# Side-chain swaps in a nanobody against a Streptosporangium carrier domain

The target is a carrier domain-containing protein from Streptosporangium, possibly a single domain of it.

Target sequence: MTEPLAIGIAGMISTACEGRLTPEEILGSDISLSALGVTSLAVLRLIDAVEERFDVLLDLGGSAAYLDSFPLLVGHVDATLASRVVVVEIARSR

Starting nanobody, numbered sequentially: QVQLQESGGGLVQAGSSLRLACAATGSNDIIYGMGWYRQAPGKQRGMVAIIKSSGRTKYADSVKGRFTISRDNAKNTVYLQMNSLKPEDTATYYCHARAVLIGGGGFRFSVYWGQGTQVTVSS

Backbone model:
Amino acid sequence: MTEPLAIGIAGMISTACEGRLTPEEILGSDISLSALGVTSLAVLRLIDAVEERFDVLLDLGGSAAYLDSFPLLVGHVDATLASRVVVVEIARSR
Amino acid sequence: QVQLQESGGGLVQAGSSLRLACAATGSNDIIYGMGWYRQAPGKQRGMVAIIKSSGRTKYADSVKGRFTISRDNAKNTVYLQMNSLKPEDTATYYCHARAVLIGGGGFRFSVYWGQGTQVTVSS
Repeated sequence: MTEPLAIGIAGMISTACEGRLTPEEILGSDISLSALGVTSLAVLRLIDAVEERFDVLLDLGGSAAYLDSFPLLVGHVDATLASRVVVVEIARSR
Repeated sequence: QVQLQESGGGLVQAGSSLRLACAATGSNDIIYGMGWYRQAPGKQRGMVAIIKSSGRTKYADSVKGRFTISRDNAKNTVYLQMNSLKPEDTATYYCHARAVLIGGGGFRFSVYWGQGTQVTVSS
């Protein structure tokens, strides 16, 4: 796990929790965010932060279980960005 | 469970306006975002406008300046004011809601869709 994305998302989670968890605690943990004490309100703040920072809309239409798993959340954002990067590269020519 | 009831679609001439409404009803879920997607024949369903509970909005580039989304929080209803309509806006418009169930163990997030309302813009 070498991605600046993972570090950035851990920071956003820490901010969404108002600092109750550090990014280091999130990066180092293999239990769910709810088990770490992340509340549904904090997850709403996280969704807003991620969508604003990366100009994306997170997929909440299927299983949203990835929101409770830090590695799955990072993977979902990464995949969403890969799709958007293709679109942005096309749009840059204009 | 959230139910979405759409209204306000129709057939209009280019340059006209329409106002779509979507009322959300249901128990227990907290709706924190609502909006509109559209799908024209042969195209993928795409975002038109979203309004979050914070009041922050996001629009597709193709509708910026022409469409305005608003929300009546007391009624859990969103409106899409569509001005300066073009034939390219012809599509089925789907209301969309993002919801969370507060108070259970873990996180429960859901997305709800309306049945769609047709907007047809003739030249």

All structures and binding effects here are computed, not measured, and may be mistaken.

## CDR3 and the CDR2 contacts

Trial 1 makes I50L/R98L/F109Y/S110E. In the binder's CDR3, R98 forms a salt bridge with target E51 and F109 rests against target V43, L44, I47 and L67, while S110 has no steady partner. I50 in CDR2 grazes target L57. The variant is inferior by the score and cannot be placed reliably. Losing the bridge or bringing a hydroxyl into a hydrophobic patch could be responsible.

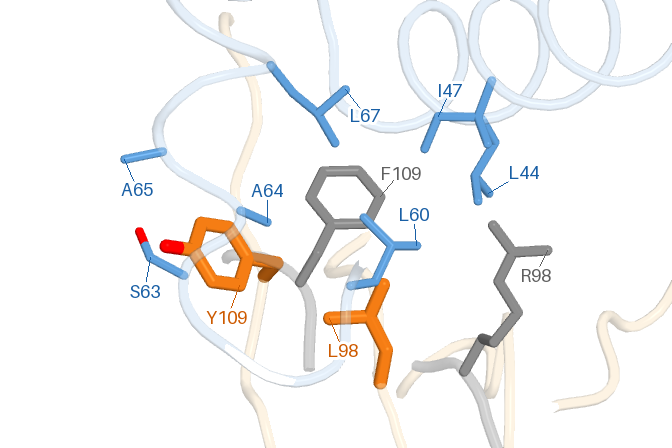
F109Y and R98L near target L44, I47, L60 and L67, with old side chains gray, new ones orange and target residues blue. Here and below, any dashes link polar atoms that lie close in one sampled model; some don't hold up in repeat predictions, and the text doesn't count them.

Trial 2, R56L/R98S/V100P/S110M, replaces the arginines that pair with target E52 and E51, the valine touching target L44, and S110. Predicted affinity is lower, and the binding mode is uncertain. Removing two positive charges from an acidic surface is a plausible cause, as is stiffening CDR3 with proline.

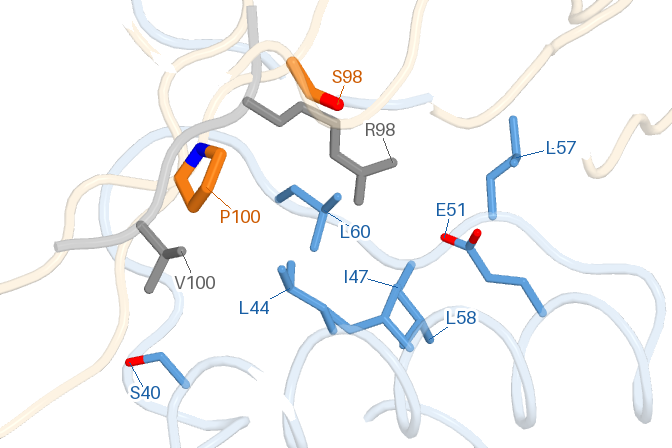
R98S and V100P with target L44, I47, E51 and L60.

Trial 3 tests R98K/I102F/F107M/V111I. Besides R98, it alters three CDR3 residues: I102 brushes target S40, V111 meets target L60 and G61, and F107 spreads over target L33, S34, V38, T39, S40, V43 and D68. By the score it is inferior, with no dependable model of the complex. Flexible methionine may cover that broad patch less well than a flat ring.

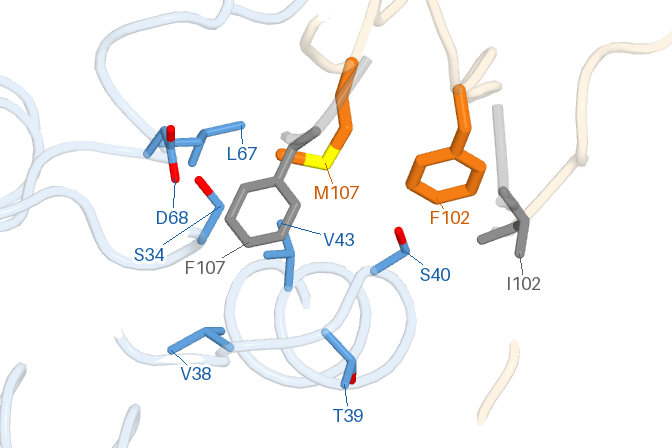
F107M and I102F beside target S34, S40, V43 and D68.

Trial 4, Y32G/R98K/F109D/V111E, changes CDR1's Y32, which lies against target L44, and the CDR3 contacts with target E51, I47 and L60. Predicted affinity is about unchanged. This is surprising for two acids placed at hydrophobic contacts, but the pose is unresolved, so it is weak evidence that they are tolerated.

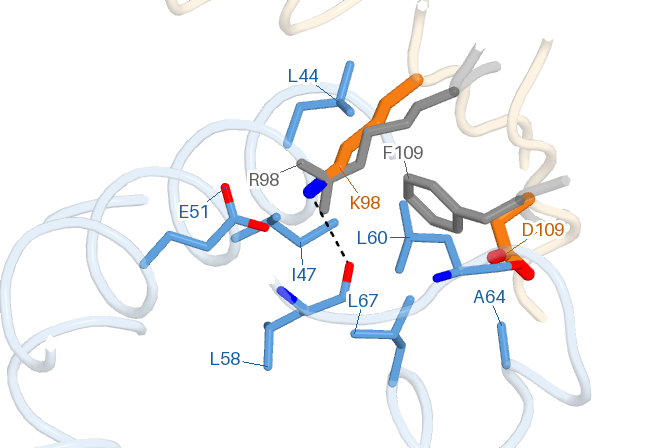
F109D and R98K near target L44, I47, E51 and L67.

Trial 5 uses V111A alone to trim the side chain on target L60 and G61. It ties with the current lead, still the starting design. Alanine only just reaches those residues, suggesting that valine's extra bulk contributes little.

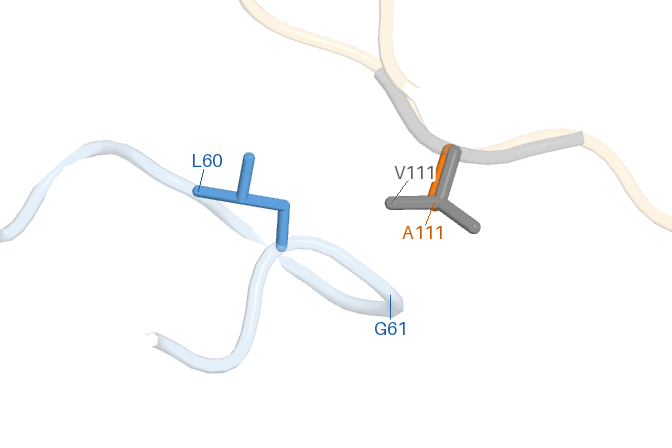
V111A next to target L60 and G61.

In trial 6, R56K/I102L/F107S/S110E alters the bridge to target E52, the light touch on target S40, F107's broad contact and the unpartnered S110. The result is inferior by the score and has no trustworthy pose. Lysine and leucine are conservative swaps, so the lost ring or the added acid is the likelier cause.

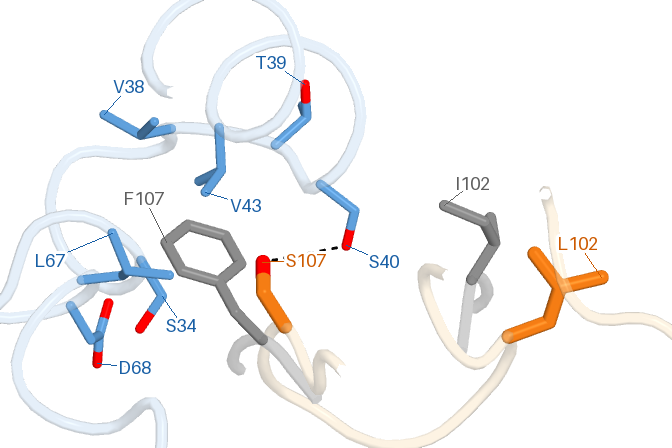
F107S and I102L with target S34, S40, V43 and D68.

## CDR1 and target L44

Trial 7, Y32L, exchanges the tyrosine on target L44 for an aliphatic residue. Predicted affinity stays level. Leucine keeps that contact and binder F109 gains target L60, while binder M47 loses target L57 and F107 loses target V38. Target L44 apparently accepts a nonaromatic partner.

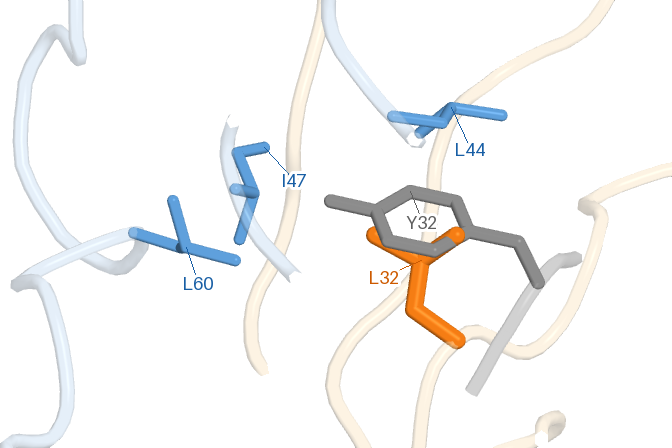
Y32L facing target L44, I47 and L60.

Trial 8, Y32F, removes only the hydroxyl from the same tyrosine. This design is superior by the score and becomes the current lead. F32 touches target L60 as well as L44. A wholly nonpolar ring probably suits these leucines, spanning a gap that neither tyrosine nor leucine does.

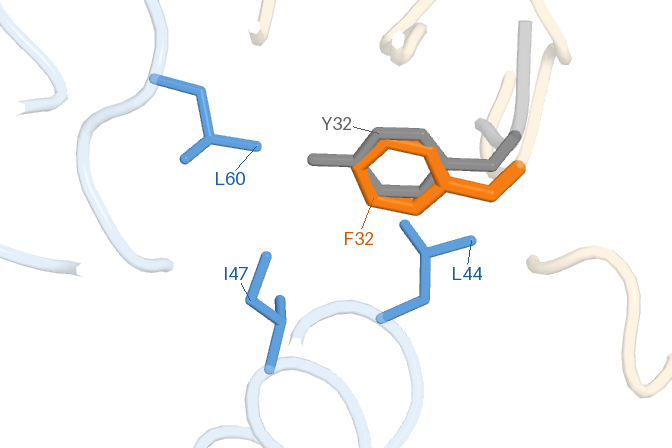
Y32F facing target L44, I47 and L60.

Trial 9 adds I30F/R56S/I102L/R108D. Binder I30 and R108 lack steady partners, R56 now bridges to target D48 and E52, and I102 skims target S40 and L41. Predicted affinity is higher, and all four swaps are carried forward. F30 joins F32 on target L44, S56 hydrogen-bonds to target E52, L102 settles against target S40, and D108 stays unengaged. The added hydrophobic contact may outweigh the lost salt bridges, although no swap is isolated.

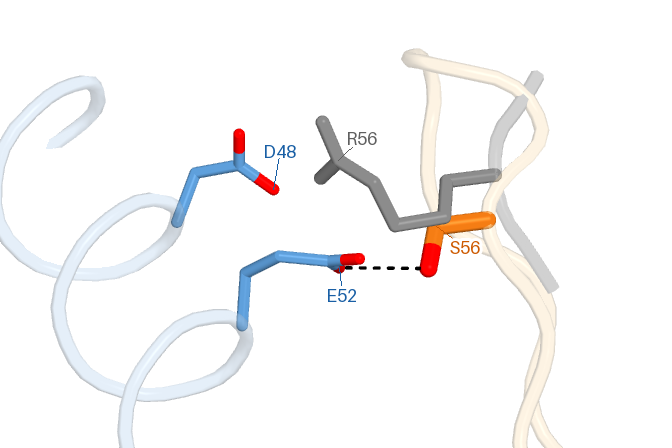
R56S beside target D48 and E52.

## The patches around target V43 and L60

Trial 10 introduces D29L/G105P/F107I/V111A. Binder D29 and G105 make no steady contact, F107's patch now includes target L67, and V111 lies on target L60 and G61. The score barely moves, and the swaps are dropped. I107 retains only target S34, V43 and D68, and A111 only target L60. New contacts may compensate, as binder L102 reaches target L41 and F109 reaches target S40 and L60.

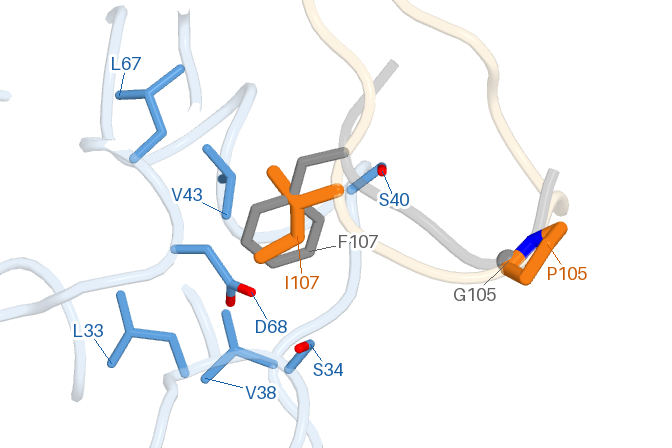
F107I and G105P near target S34, V43, L67 and D68.

Trial 11, F32W/S56G/F107V/S110A, changes the ring on target L44 and L60, the hydrogen bond to target E52, F107's patch and a faint contact with target L60. Predicted affinity is much lower, and no pose emerges clearly. Tryptophan may crowd the leucines, while valine may leave F107's site underfilled.

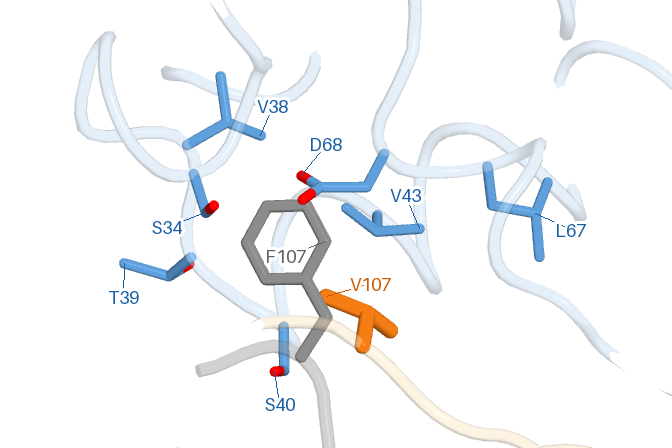
F107V with target S34, S40, V43 and L67.

Trial 12 is F32H/S56G/R98N/V111I. Alongside F32, S56 and V111, it replaces R98, which bridges to target E51, touches target L60 and now hydrogen-bonds to the backbone of target L58. It proves far inferior by the score, with its placement in doubt. Asparagine is short and neutral, so it is unlikely to do all of arginine's jobs, and histidine is a polar partner for leucines.

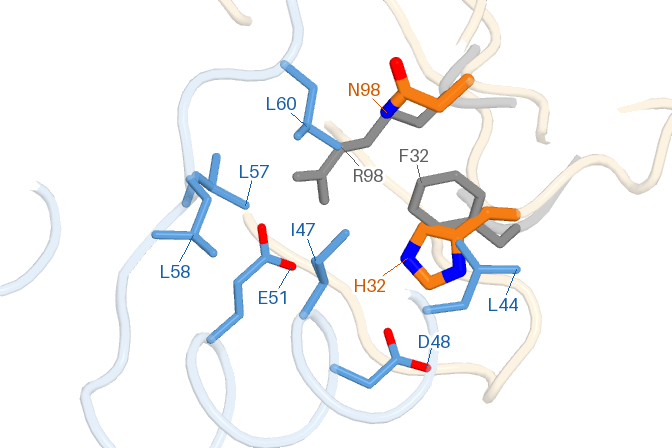
F32H and R98N near target L44, E51, L58 and L60.

In trial 13, F32H/I50P/L102R/F107I alters the contacts with target L44 and L60, L57, S40 and the V43 patch, respectively. A large drop in predicted affinity follows, without a reliable structure. F107I is also present in the neutral trial 10, so suspicion falls more on the polar histidine, the new charge or a proline in a strand.

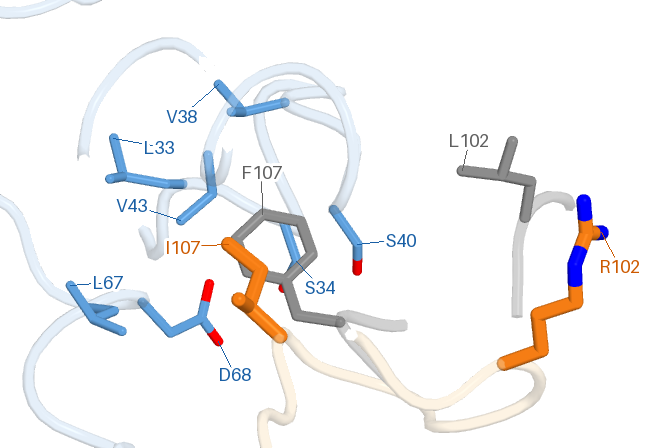
F107I and L102R beside target S34, S40, V43 and D68.

## The CDR3 tip and target S40

Trial 14 makes S54T/A99T/G106E/F107P. Binder S54 and A99 have no steady partners, G106 hydrogen-bonds through its backbone to target S40, and F107 covers its usual patch. The design is inferior by the score. P107 keeps only target S40 and V43, and E106 sits near the like-charged target D68. Binder G105 takes over the hydrogen bond, T54 brushes target D48 and F109 gains target L60, but these apparently do not offset the lost packing and possible repulsion.

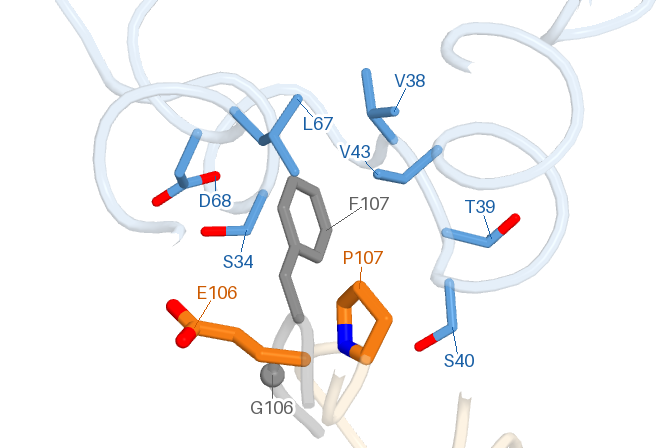
F107P and G106E near target S40, V43 and D68.

Trial 15, G33A/A99T/G106E/V111T, changes the unengaged binder G33 and A99, the glycine bonded to target S40, and the valine on target L60 and G61. Predicted affinity is higher, and this becomes the current lead. A33 and T99 make no steady contact, E106 only grazes target S40, and T111 keeps valine's partners, so the contacts do not explain the gain. Because A99T and G106E also occur in trial 14, the loss there more likely involves F107P, perhaps by moving E106 toward target D68.

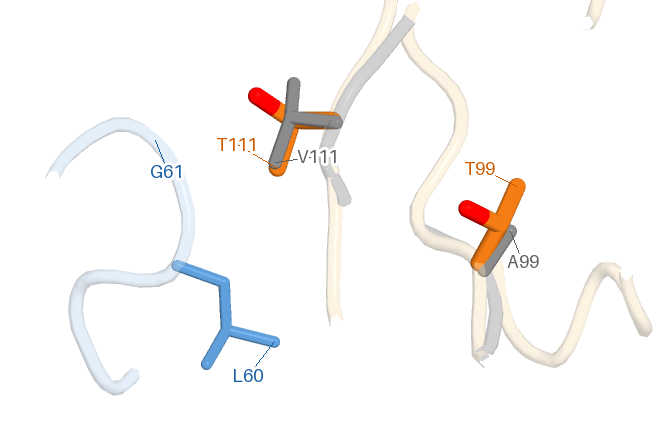
V111T and A99T with target L60 and G61.

Trial 16, L101D, puts an acid in place of a leucine that lightly touches target S40. It is neither superior nor inferior by the score and is not kept. D101 makes the same faint contact, while binder F107 loses target L33. The position is probably peripheral enough to accept a charge.

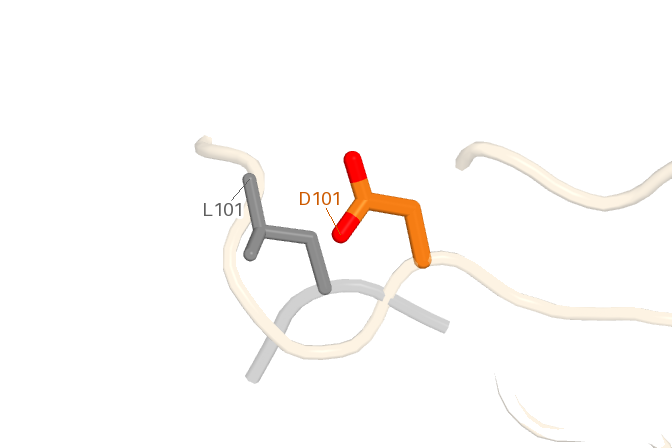
L101D, with no target residue close enough to draw.

Trial 17 combines L101F/L102F/F107W/F109S. It replaces both leucines near target S40, the ring on the V43 patch, and F109, which contacts target V43, L44, I47, L60 and L67. Predicted affinity falls sharply, and the pose is unclear. Serine may leave a hydrophobic hollow unfilled while three bulkier residues crowd the loop tip.

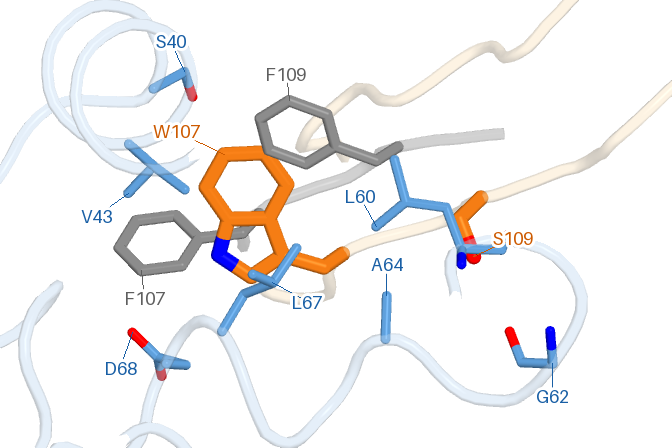
F107W and F109S near target S40, V43, L60 and L67.

## The interface as a whole

The best design comes from trial 15 and carries I30F/Y32F/G33A/R56S/A99T/I102L/G106E/R108D/V111T. Its predicted affinity is much higher than the starting design's, and its interface is modelled with moderate confidence.

Final sequence: QVQLQESGGGLVQAGSSLRLACAATGSNDFIFAMGWYRQAPGKQRGMVAIIKSSGSTKYADSVKGRFTISRDNAKNTVYLQMNSLKPEDTATYYCHARTVLLGGGEFDFSTYWGQGTQVTVSS

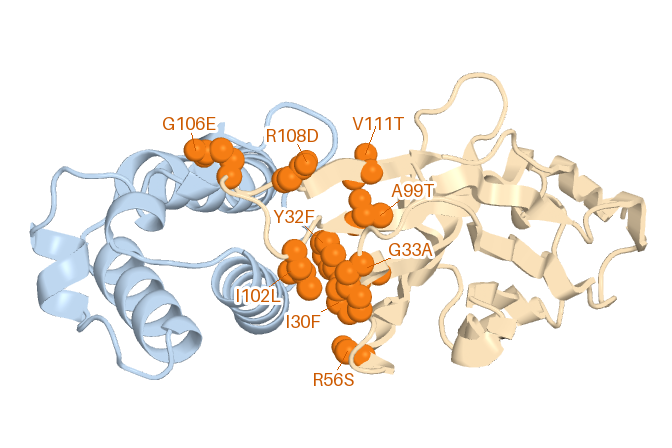
The whole final complex, with the target pale blue, the binder pale orange and side chains that differ from the start as orange spheres.

The predictions favor nonpolar rings on the target's hydrophobic face. Binder F30 and F32 cover target L44, F109 spans target V43, L44, I47, L60 and L67, and F107 fills the patch between target S34, V43 and D68. The clearest evidence is at binder position 32, where single swaps put phenylalanine ahead of tyrosine and leucine.

Along the acidic edge, the models favor keeping positive partners: binder K52 for target D48 and E51, K58 for target D55, and R98 for target E51. The two lysines are never varied, and binder position 56 can do without its charge. Binder I50 on target L57 and L102 on target S40 add aliphatic contacts, while position 111 accepts small side chains and position 101 tolerates an acid.

The predictions argue against replacing R98, F107 or F109, since no variant that does so improves on its lead, and against combining several disruptive swaps at established contacts. These cautions rest on grouped swaps, many with uncertain poses, so they are less secure than the preference for F32.